# Antibody Fv variants against an actinomycete transcriptional regulator

An aspartate in a loop of the target, a transcriptional regulator from Actinomycetes, stands out at this site: the starting antibody surrounds it with two arginines and a histidine. All structures and outcomes here are computed, and none has been confirmed by experiment.

Target: MTKRRYTCGLDAAIAVMGGKWKGLILFSLGDGPLRFGELGRTVSGISERILILQLREMEASGLVHREVHPQVPPKVEYSLTAFGRSLNDALAPLGEWGEEHLERIEAIP

Starting Fv: VH: QVQLVQSGAEVKKPGASVKVSCKAFGYTFERYRIHWVRQAPGQGLEWVGWIIINDALTKYAQKFQGRVTMTRDTSISTAYMELSRLRSDDTAVYYCARGANATSSKGLAVWGQGTMVTVSS VL: DIQMTQSPSSVSASVGDRVTIACRASQDIRDFLNWYQQRPGKAPQLLIYAADYLQSGVPSRFSGSGSGTDFTLTINSLQPEDFATYYCQQNGSQARTFGGGTKLEIK

Backbone model:
């Protein structure tokens, strides 16, 4: 596996959280653990197949923790790791900026 | 500014129901859970449940299963908690609360002012 | 539901003292532990999240530590405004629970 080089910290951060969905998944997990189906409903518009892929990538990146609780049927919950929480916390000002400018952003052709 | 404003105090008889409202200001209501927490006079905090506003998914403390219903009306940015078959030990201040979006905190950073519900015969 | 045991239930201390409050979870909750301060007649205020992160605006004399099942809140150099009740709360499961509270009183 070739080590990727980044030009700056922003470049590295975008690579880790990049795409439409990872930031929204982080935000959805900010208030504690959720099951797969709950995430799918909370992250509006994500397909089941895309959610599976995103969660797999995020687990591999160390952003998300997957917990299997012993019961019948098994309960699977997703939650943030310490690393995922640190990224989600770093994203919060960006989300605030988006909220502040939402009307203007919605008007972009 | 982010704010949660609750409905006024209620006095109820045993066996009745109460519905407390929590109106949200200054943020996108649909993007957060609302939690409900109660506190009986002189007692500690007790979590009642949460509602994910976007899809109305709820989770209730086992103690309240079958007696509590949490709902919302997104058109007026308001969450509701209804508790039925009231008894005297349901007398408490009922709070609504929300996590901090700005910091992505896992804790409850924004609280309503509380609604006193008194159940007496 | 995960049970949270908080101790002591009350403590008397003087301004300038160092106070430690303990919280124990009935099962492993990793770092999913929050601390709240409640002054009489007021809604609770978040102090610490994820066991040891200070909420914005909270003075640095407050600190949290622990992971798994055993957690502590430490207040260094108590100030008059710190006399309040303190609660731990777990969010390691979907059903949340609070500790029983610790009332911190002026000696």
């Amino acid at each position: 596996m070739t080590k990727r080089r980044y030009t700056c910290g922003l470049d590295a951060a975008i690579a880790v959280m990049g795409g439409k969905w990872k930031g929204l998944i982080l935000f959805s997990l900010g208030d504690g653990p959720l099951r797969f189906g709950e995430l799918g409903r909370t992250v509006s518009g994500i397909s089941e197949r895309i959610l599976i892929l995103q969660l797999r990538e995020m687990e591999a990146s160390g952003l998300v923790h997957r917990e299997v609780h012993p019961q019948v049927p098994p309960k699977v919950e997703y939650s943030l790791t310490a690393f995922g929480r640190s990224l989600n916390d770093a994203l919060a000002p960006l989300g605030e900026w988006g909220e502040e400018h939402l009307e203007r952003i919605e008007a972009i052709p | 500014q982010v704010q949660l404003v609750q409905s006024g105090a209620e006095v109820k008889k045993p066996g009745a129901s109460v519905k407390v409202s929590c109106k949200a200001f200054g943020y996108t209501f649909e993007r957060y859970r609302i939690h409900w927490v109660r506190q009986a006079p002189g007692q500690g905090l007790e979590w009642v449940g949460w509602i994910i506003i976007n899809d109305a998914l709820t989770k209730y403390a086992q103690k309240f299963q079958g007696r509590v219903t949490m709902t919302r009306d997104t058109s007026i940015s308001t969450a509701y908690m209804e508790l039925s078959r009231l008894r005297s030990d349901d007398t408490a201040v009922y709070y609504c609360a929300r996590g901090a979006n700005a910091t992505s905190s896992k804790g409850l950073a924004v609280w309503g002012q509380g609604t006193m519900v008194t159940v007496s015969s | 539901d995960i049970q949270m045991t908080q101790s002591p239930s009350s403590v008397s201390a003087s301004v300038g003292d160092r106070v430690t409050i303990a919280c124990r979870a009935s099962q492993d909750i990793r770092d999913f532990l929050n601390w709240y301060q409640q002054r009489p007649g007021k809604a609770p205020q978040l102090l610490i999240y994820a066991a040891d992160y200070l909420q914005s605006g909270v003075p640095s004399r407050f600190s949290g530590s622990g992971s798994g099942t055993d957690f502590t809140l430490t207040i260094n150099s108590l100030q008059p405004e710190d006399f309040a009740t303190y609660y731990c709360q777990q969010n390691g499961s979907q059903a949340r629970t609070f500790g029983g509270g610790t009332k911190l009183e002026i000696k």

Numbering is sequential along each chain and follows no antibody scheme. The aspartate is target Asp31, met by heavy-chain Arg33 and His35 and light-chain Arg96. Each design is made from and compared with the reference, the best design so far.

1. Serine goes in place of light-chain Arg30, a CDR-L1 residue that rests against target His65 and hydrogen-bonds to target Ser79. Computed binding goes down. No reliable pose emerges, but serine is probably too short for these contacts.

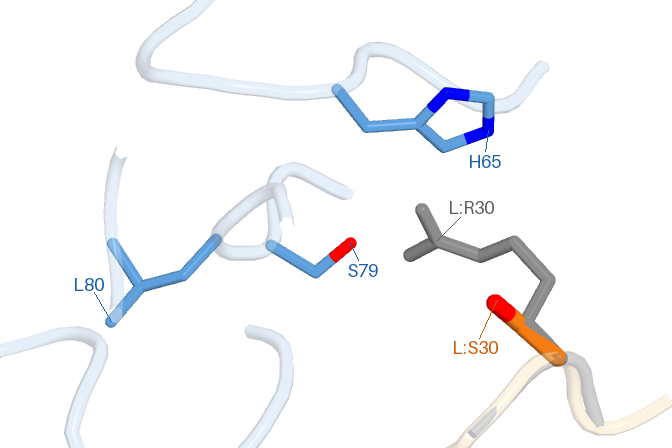
Serine (orange) in place of light-chain Arg30 (gray), overlaid on the reference pose, with target His65, Ser79 and Leu80 (blue). Only one of the repeated predictions is pictured each time, with dashes for its possible hydrogen bonds; only those that persist from model to model count as bonds in the text.

2. Aspartate in place of light-chain Arg30 reverses the charge beside target His65 and Ser79. The calculation disfavors it. Its placement is uncertain, though aspartate plausibly lacks the necessary reach and hydrogen-bond donors.

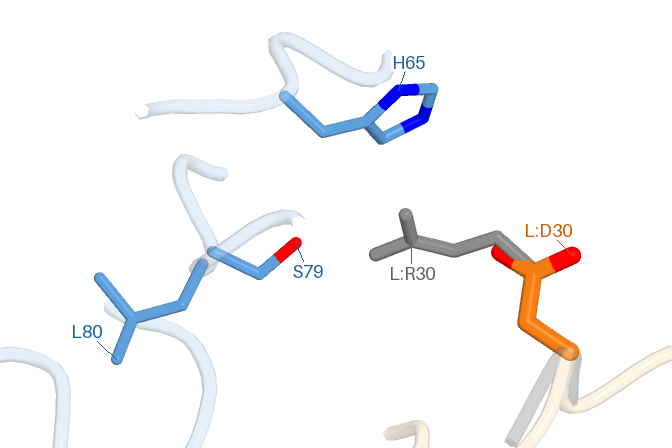
Aspartate in place of light-chain Arg30, overlaid on the reference pose, with target His65, Ser79 and Leu80.

3. Tryptophans go in place of light-chain Phe32, which lies against target Ser79, and light-chain Tyr49, a framework residue grazing target Asp89. This is a poorer predicted binder. The larger rings may crowd the interface, but the pose is unreliable and neither replacement can be singled out.

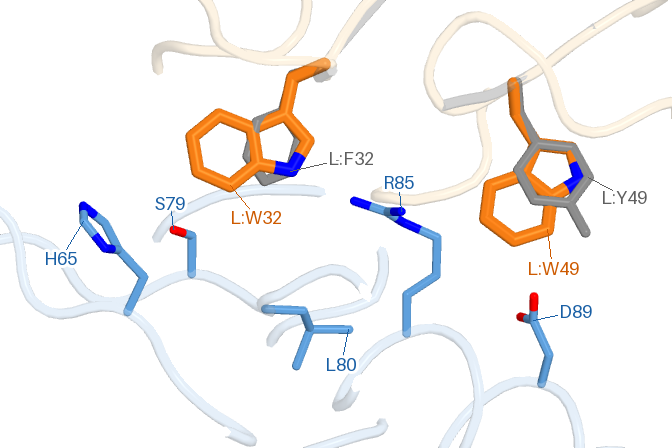
Tryptophans in place of light-chain Phe32 and Tyr49, overlaid on the reference pose, with target His65, Ser79, Leu80, Arg85 and Asp89.

4. Phenylalanine stands in place of heavy-chain Leu57, which leans on target Glu38 and Arg41 from CDR-H2. The modelled interface deteriorates. The new contacts are uncertain; a rigid ring may fit these helical residues less well than leucine.

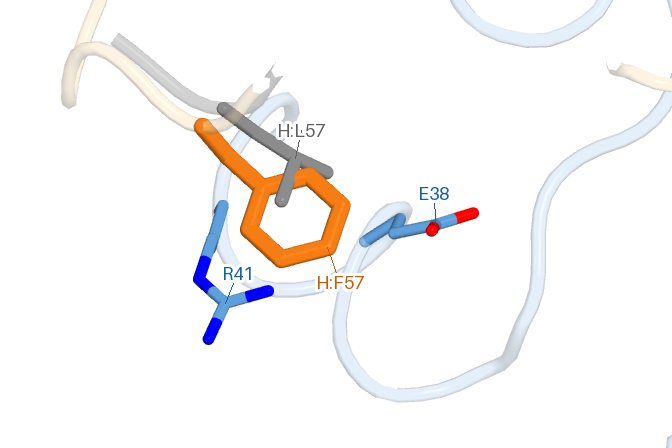
Phenylalanine in place of heavy-chain Leu57, with target Glu38 and Arg41.

5. Aspartate goes in place of heavy-chain Asn54, which hydrogen-bonds to the target Arg41 backbone, and lysine in place of light-chain Arg30, the partner of target His65 and Ser79. By the model, this design is less likely to bind. No dependable pose results, and either replacement could be responsible.

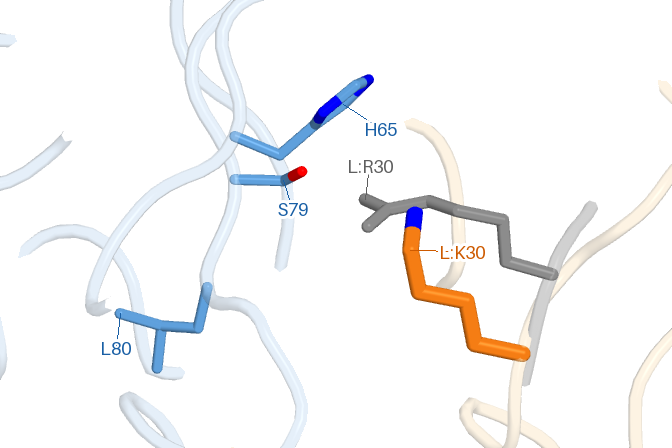
Lysine in place of light-chain Arg30, with target His65, Ser79 and Leu80.

6. In CDR-H3, proline goes in place of heavy-chain Lys106, which only brushes target Gly30 and Asp31. Computed binding goes up sharply, and this becomes the reference. Proline lightly touches the same residues and target Arg85. Light-chain Asn91 gains a hydrogen bond to the target Asp31 backbone, while heavy-chain Asp55 loses its salt bridge to target Arg41. These contacts hardly explain so large a gain; proline may stiffen the loop in a useful shape.

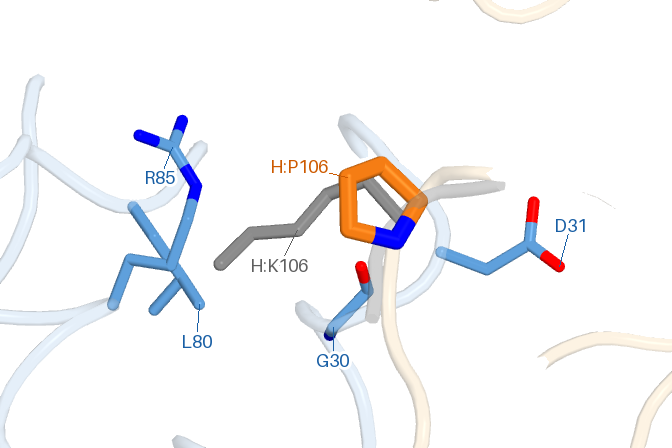
Proline in place of heavy-chain Lys106, with target Gly30, Asp31, Leu80 and Arg85.

7. Tyrosine in place of light-chain Asn91 alters the CDR-L3 residue now bonded to the target Asp31 backbone. The design is disfavored by the calculation. Tyrosine only skims target Gly32, Pro33 and Arg85, although light-chain Phe32 gains contact with target Pro33. The ring seems to give up the hydrogen bond without packing well enough to compensate.

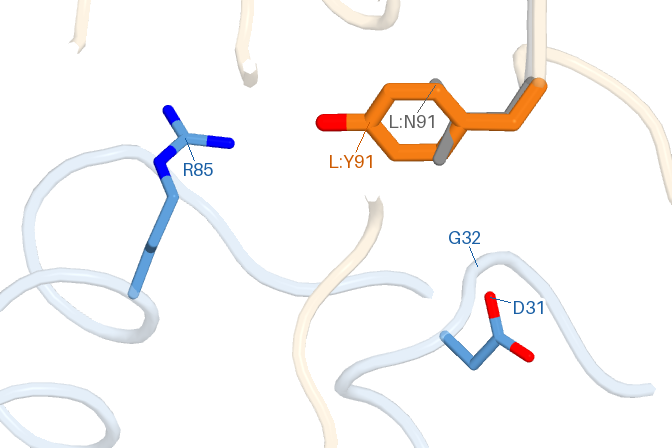
Tyrosine in place of light-chain Asn91, with target Asp31, Gly32 and Arg85.

8. Threonine goes in place of light-chain Arg30, still in contact with target His65 and Ser79. The result is a far poorer predicted binder. The model cannot place it reliably; like serine, threonine probably falls short of arginine's partners.

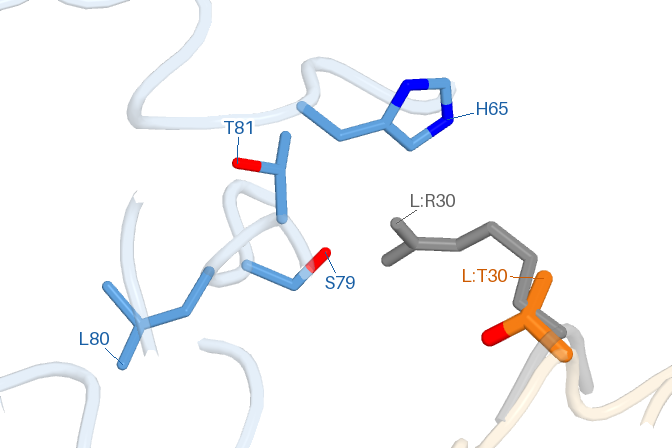
Threonine in place of light-chain Arg30, with target His65, Ser79, Leu80 and Thr81.

9. Alanine goes in place of heavy-chain Asn54, now hydrogen-bonded to the target Thr42 backbone, and lysine in place of heavy-chain Ala102, which grazes target Ala92 and Glu96. Computed binding goes down. Ala54 has no stable contact and Lys102 still only grazes, though heavy-chain Ser104 gains a hydrogen bond to target Asn88. Losing the asparagine's bond may matter, but the replacements are not tested separately.

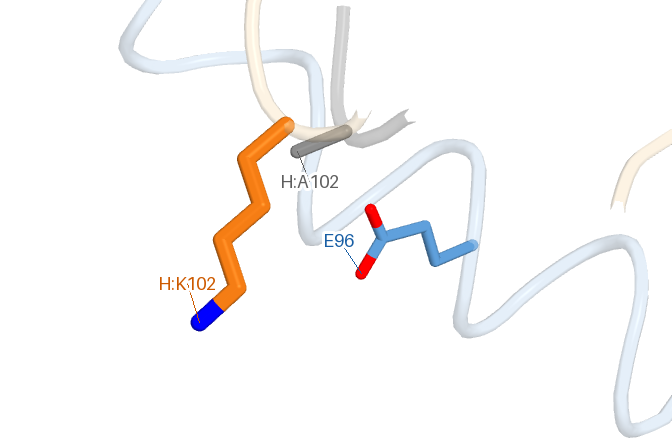
Lysine in place of heavy-chain Ala102, with target Glu96.

10. Lysine in place of heavy-chain Ala102, near target Ala92 and Glu96, is paired with valine in place of light-chain Gln94, which hydrogen-bonds to target Glu38 and the Pro33 backbone. The modelled interface deteriorates. Lysine finds no lasting partner, while valine lies against target Pro33, Leu34 and Glu77. Heavy-chain Arg31 and Ser104 gain contacts, but heavy-chain Asn54 and light-chain Ala50 and Asn91 lose theirs. Nonpolar packing may not repay glutamine's hydrogen bonds, although lysine could also contribute.

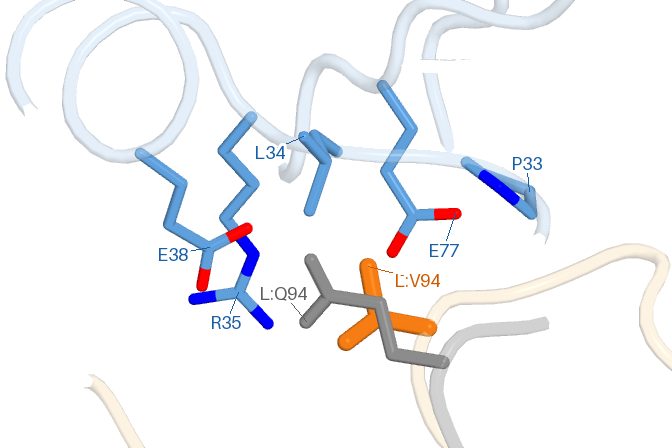
Valine in place of light-chain Gln94, with target Pro33, Leu34, Arg35, Glu38 and Glu77.

11. Threonine goes in place of heavy-chain Ala102, at the fringe of target Ala92 and Glu96. The model makes this design less likely to bind. Threonine settles against target Phe27, and light-chain Asn91 loses its bond to target Asp31, suggesting that the branched side chain shifts the fit.

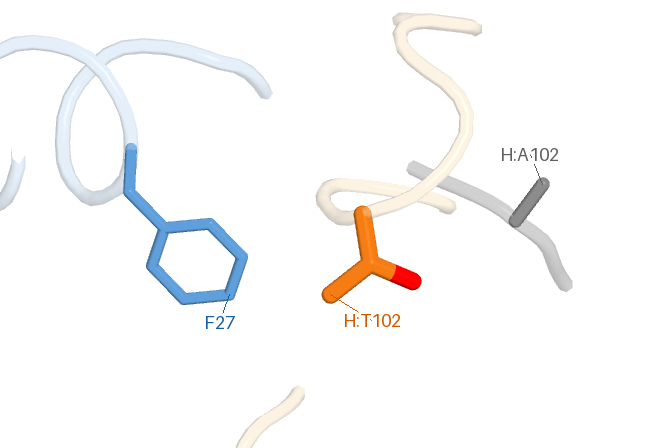
Threonine in place of heavy-chain Ala102, with target Phe27 and the reference overlaid on the new pose.

12. Threonine stands in place of heavy-chain Ser104, which in this reference rests on target Gly30 and shares a backbone-to-backbone hydrogen bond with target Asp31. The calculation disfavors the replacement. Threonine only brushes target Asp89 and Ala92, so its extra methyl group may displace the loop.

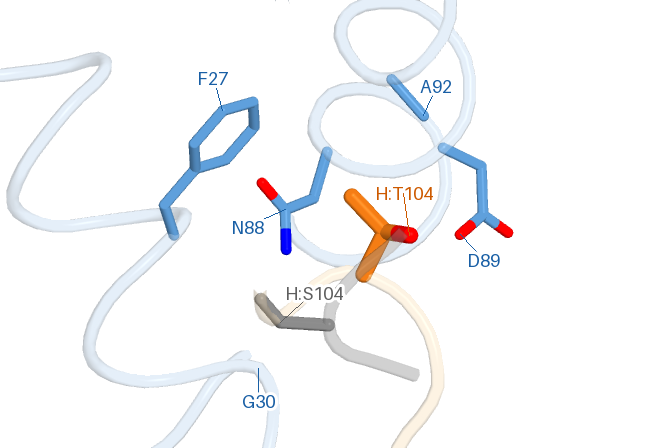
Threonine in place of heavy-chain Ser104, with target Phe27, Gly30, Asn88, Asp89 and Ala92.

13. Serine goes in place of heavy-chain Thr103, which contacts target Ala92, and valine in place of light-chain Ala50, which contacts target Arg85. Computed binding goes down. Valine keeps that contact, but serine merely skims target Asn88 and Asp89. Heavy-chain Arg31 gains packing against target Glu99, while heavy-chain Asn54 and light-chain Asn91 lose their bonds to the target backbone. Either replacement might cause the rearrangement.

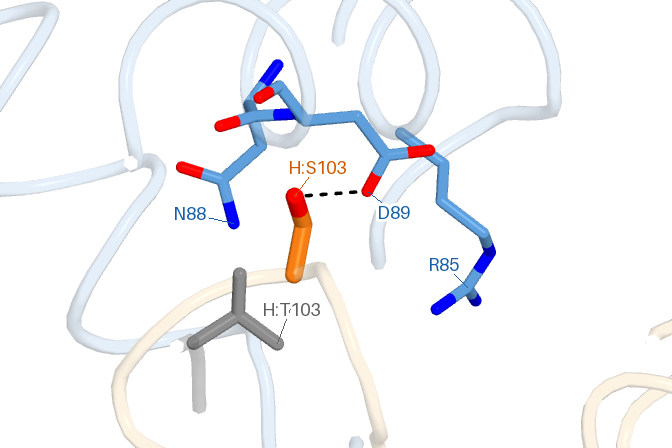
Serine in place of heavy-chain Thr103, with target Arg85, Asn88 and Asp89 and the reference overlaid on the new pose.

14. Tyrosine in place of light-chain Arg30 offers a ring to arginine's partners, target His65 and Ser79. This design is far less likely to bind, by the model. No trustworthy pose emerges, and bulk alone apparently cannot substitute for arginine.

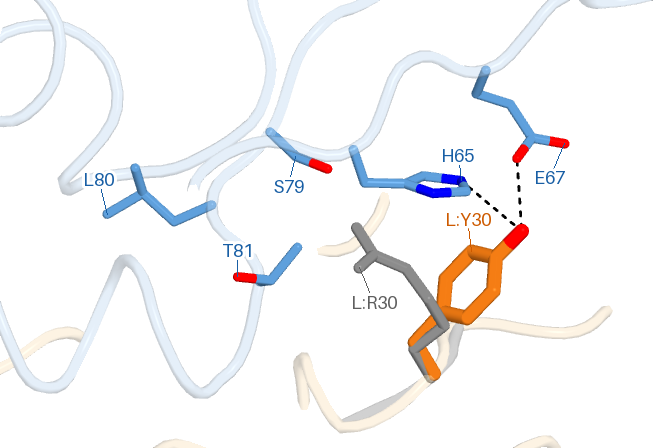
Tyrosine in place of light-chain Arg30, with target His65, Glu67, Ser79, Leu80 and Thr81.

15. In CDR-H2, serine goes in place of heavy-chain Asp55, which lies against target Arg41 and hydrogen-bonds to the side chain and backbone of target Thr42. The modelled interface improves, and this becomes the reference. Serine keeps only the Arg41 contact, while the heavy-chain Thr103 backbone gains a hydrogen bond to target Asn88. A small neutral residue may cost less to bury than a carboxylate with no salt bridge.

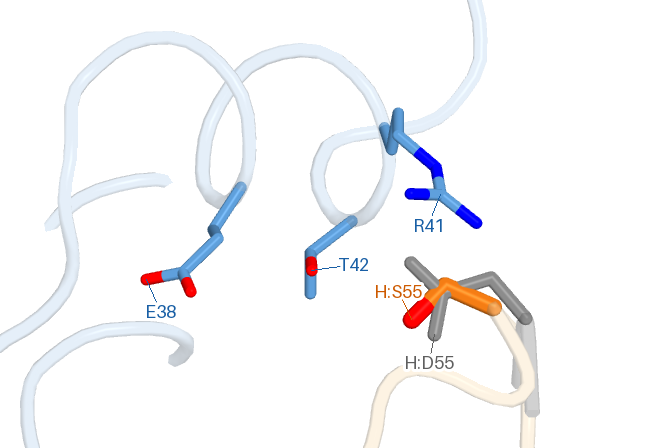
Serine in place of heavy-chain Asp55, with target Glu38, Arg41 and Thr42.

16. Lysine goes in place of light-chain Tyr53, a CDR-L2 residue without stable target contact, and phenylalanine in place of light-chain Asn91, bonded to the target Asp31 backbone. The calculation favors the pair, and both enter the reference. Phenylalanine presses against target Arg85, and lysine grazes target Arg85 and Asp89. Heavy-chain Arg33 now bonds to the target Asp31 backbone, and light-chain Tyr49 packs against target Asp89. Firmer packing than tyrosine achieves at position 91 may help, as may positive charge near Asp89, but neither replacement is isolated.

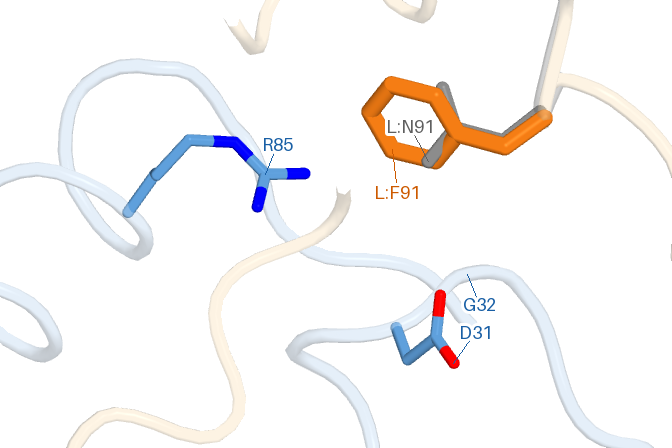
Phenylalanine in place of light-chain Asn91, with target Asp31, Gly32 and Arg85.

17. Alanine goes in place of light-chain Tyr49, which now both touches and hydrogen-bonds to target Asp89. The design is a poorer predicted binder. Alanine makes no lasting contact, and new contacts from heavy-chain Arg33, Ala102 and Thr103 apparently do not make up for the missing ring and hydroxyl.

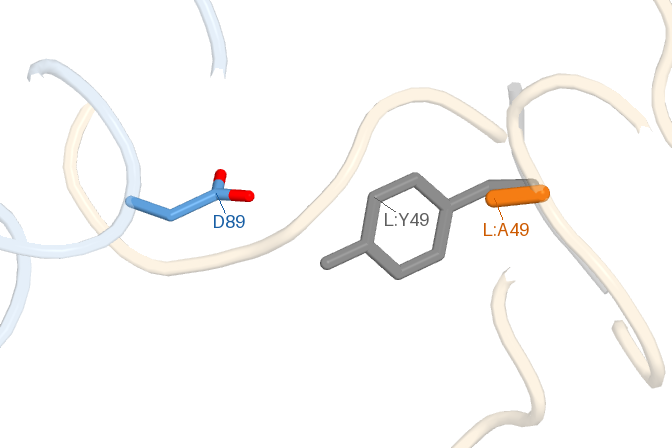
Alanine in place of light-chain Tyr49, with target Asp89.

Design 16 is the best overall and a far better predicted binder than the start. It carries heavy-chain Ser55 and Pro106 with light-chain Lys53 and Phe91.

Final Fv: VH: QVQLVQSGAEVKKPGASVKVSCKAFGYTFERYRIHWVRQAPGQGLEWVGWIIINSALTKYAQKFQGRVTMTRDTSISTAYMELSRLRSDDTAVYYCARGANATSSPGLAVWGQGTMVTVSS VL: DIQMTQSPSSVSASVGDRVTIACRASQDIRDFLNWYQQRPGKAPQLLIYAADKLQSGVPSRFSGSGSGTDFTLTINSLQPEDFATYYCQQFGSQARTFGGGTKLEIK

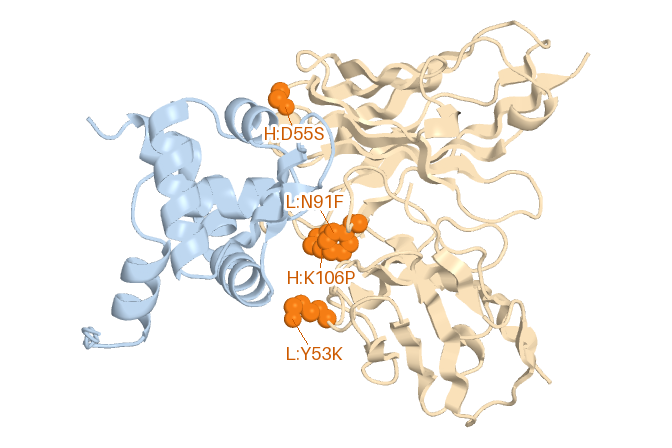
The final complex, with the target pale blue, the binder pale orange and side chains that differ from the start as orange spheres.

Against this target, the predictions favor a binder that surrounds target Asp31 with positive charge and hydrogen-bond donors, here heavy-chain Arg33 and His35 and light-chain Arg96, while heavy-chain Thr28 and Arg31 engage target Glu99. These positions are never varied, so their importance is inferred from contacts alone.

On the light chain, the calculation prefers arginine at 30 for target His65 and Ser79, and tyrosine at 49 for target Asp89. Paired replacements also support phenylalanine at 32, glutamine at 94, and phenylalanine at 91 together with lysine at 53. On the heavy chain, it prefers proline at 106, small neutral serine at 55 and aliphatic leucine at 57, with Asn54 retained for its bond to the target backbone. The predictions argue against short, acidic or aromatic residues at light-chain 30, tyrosine at light-chain 91, and added bulk at heavy-chain 57, 102 or 104.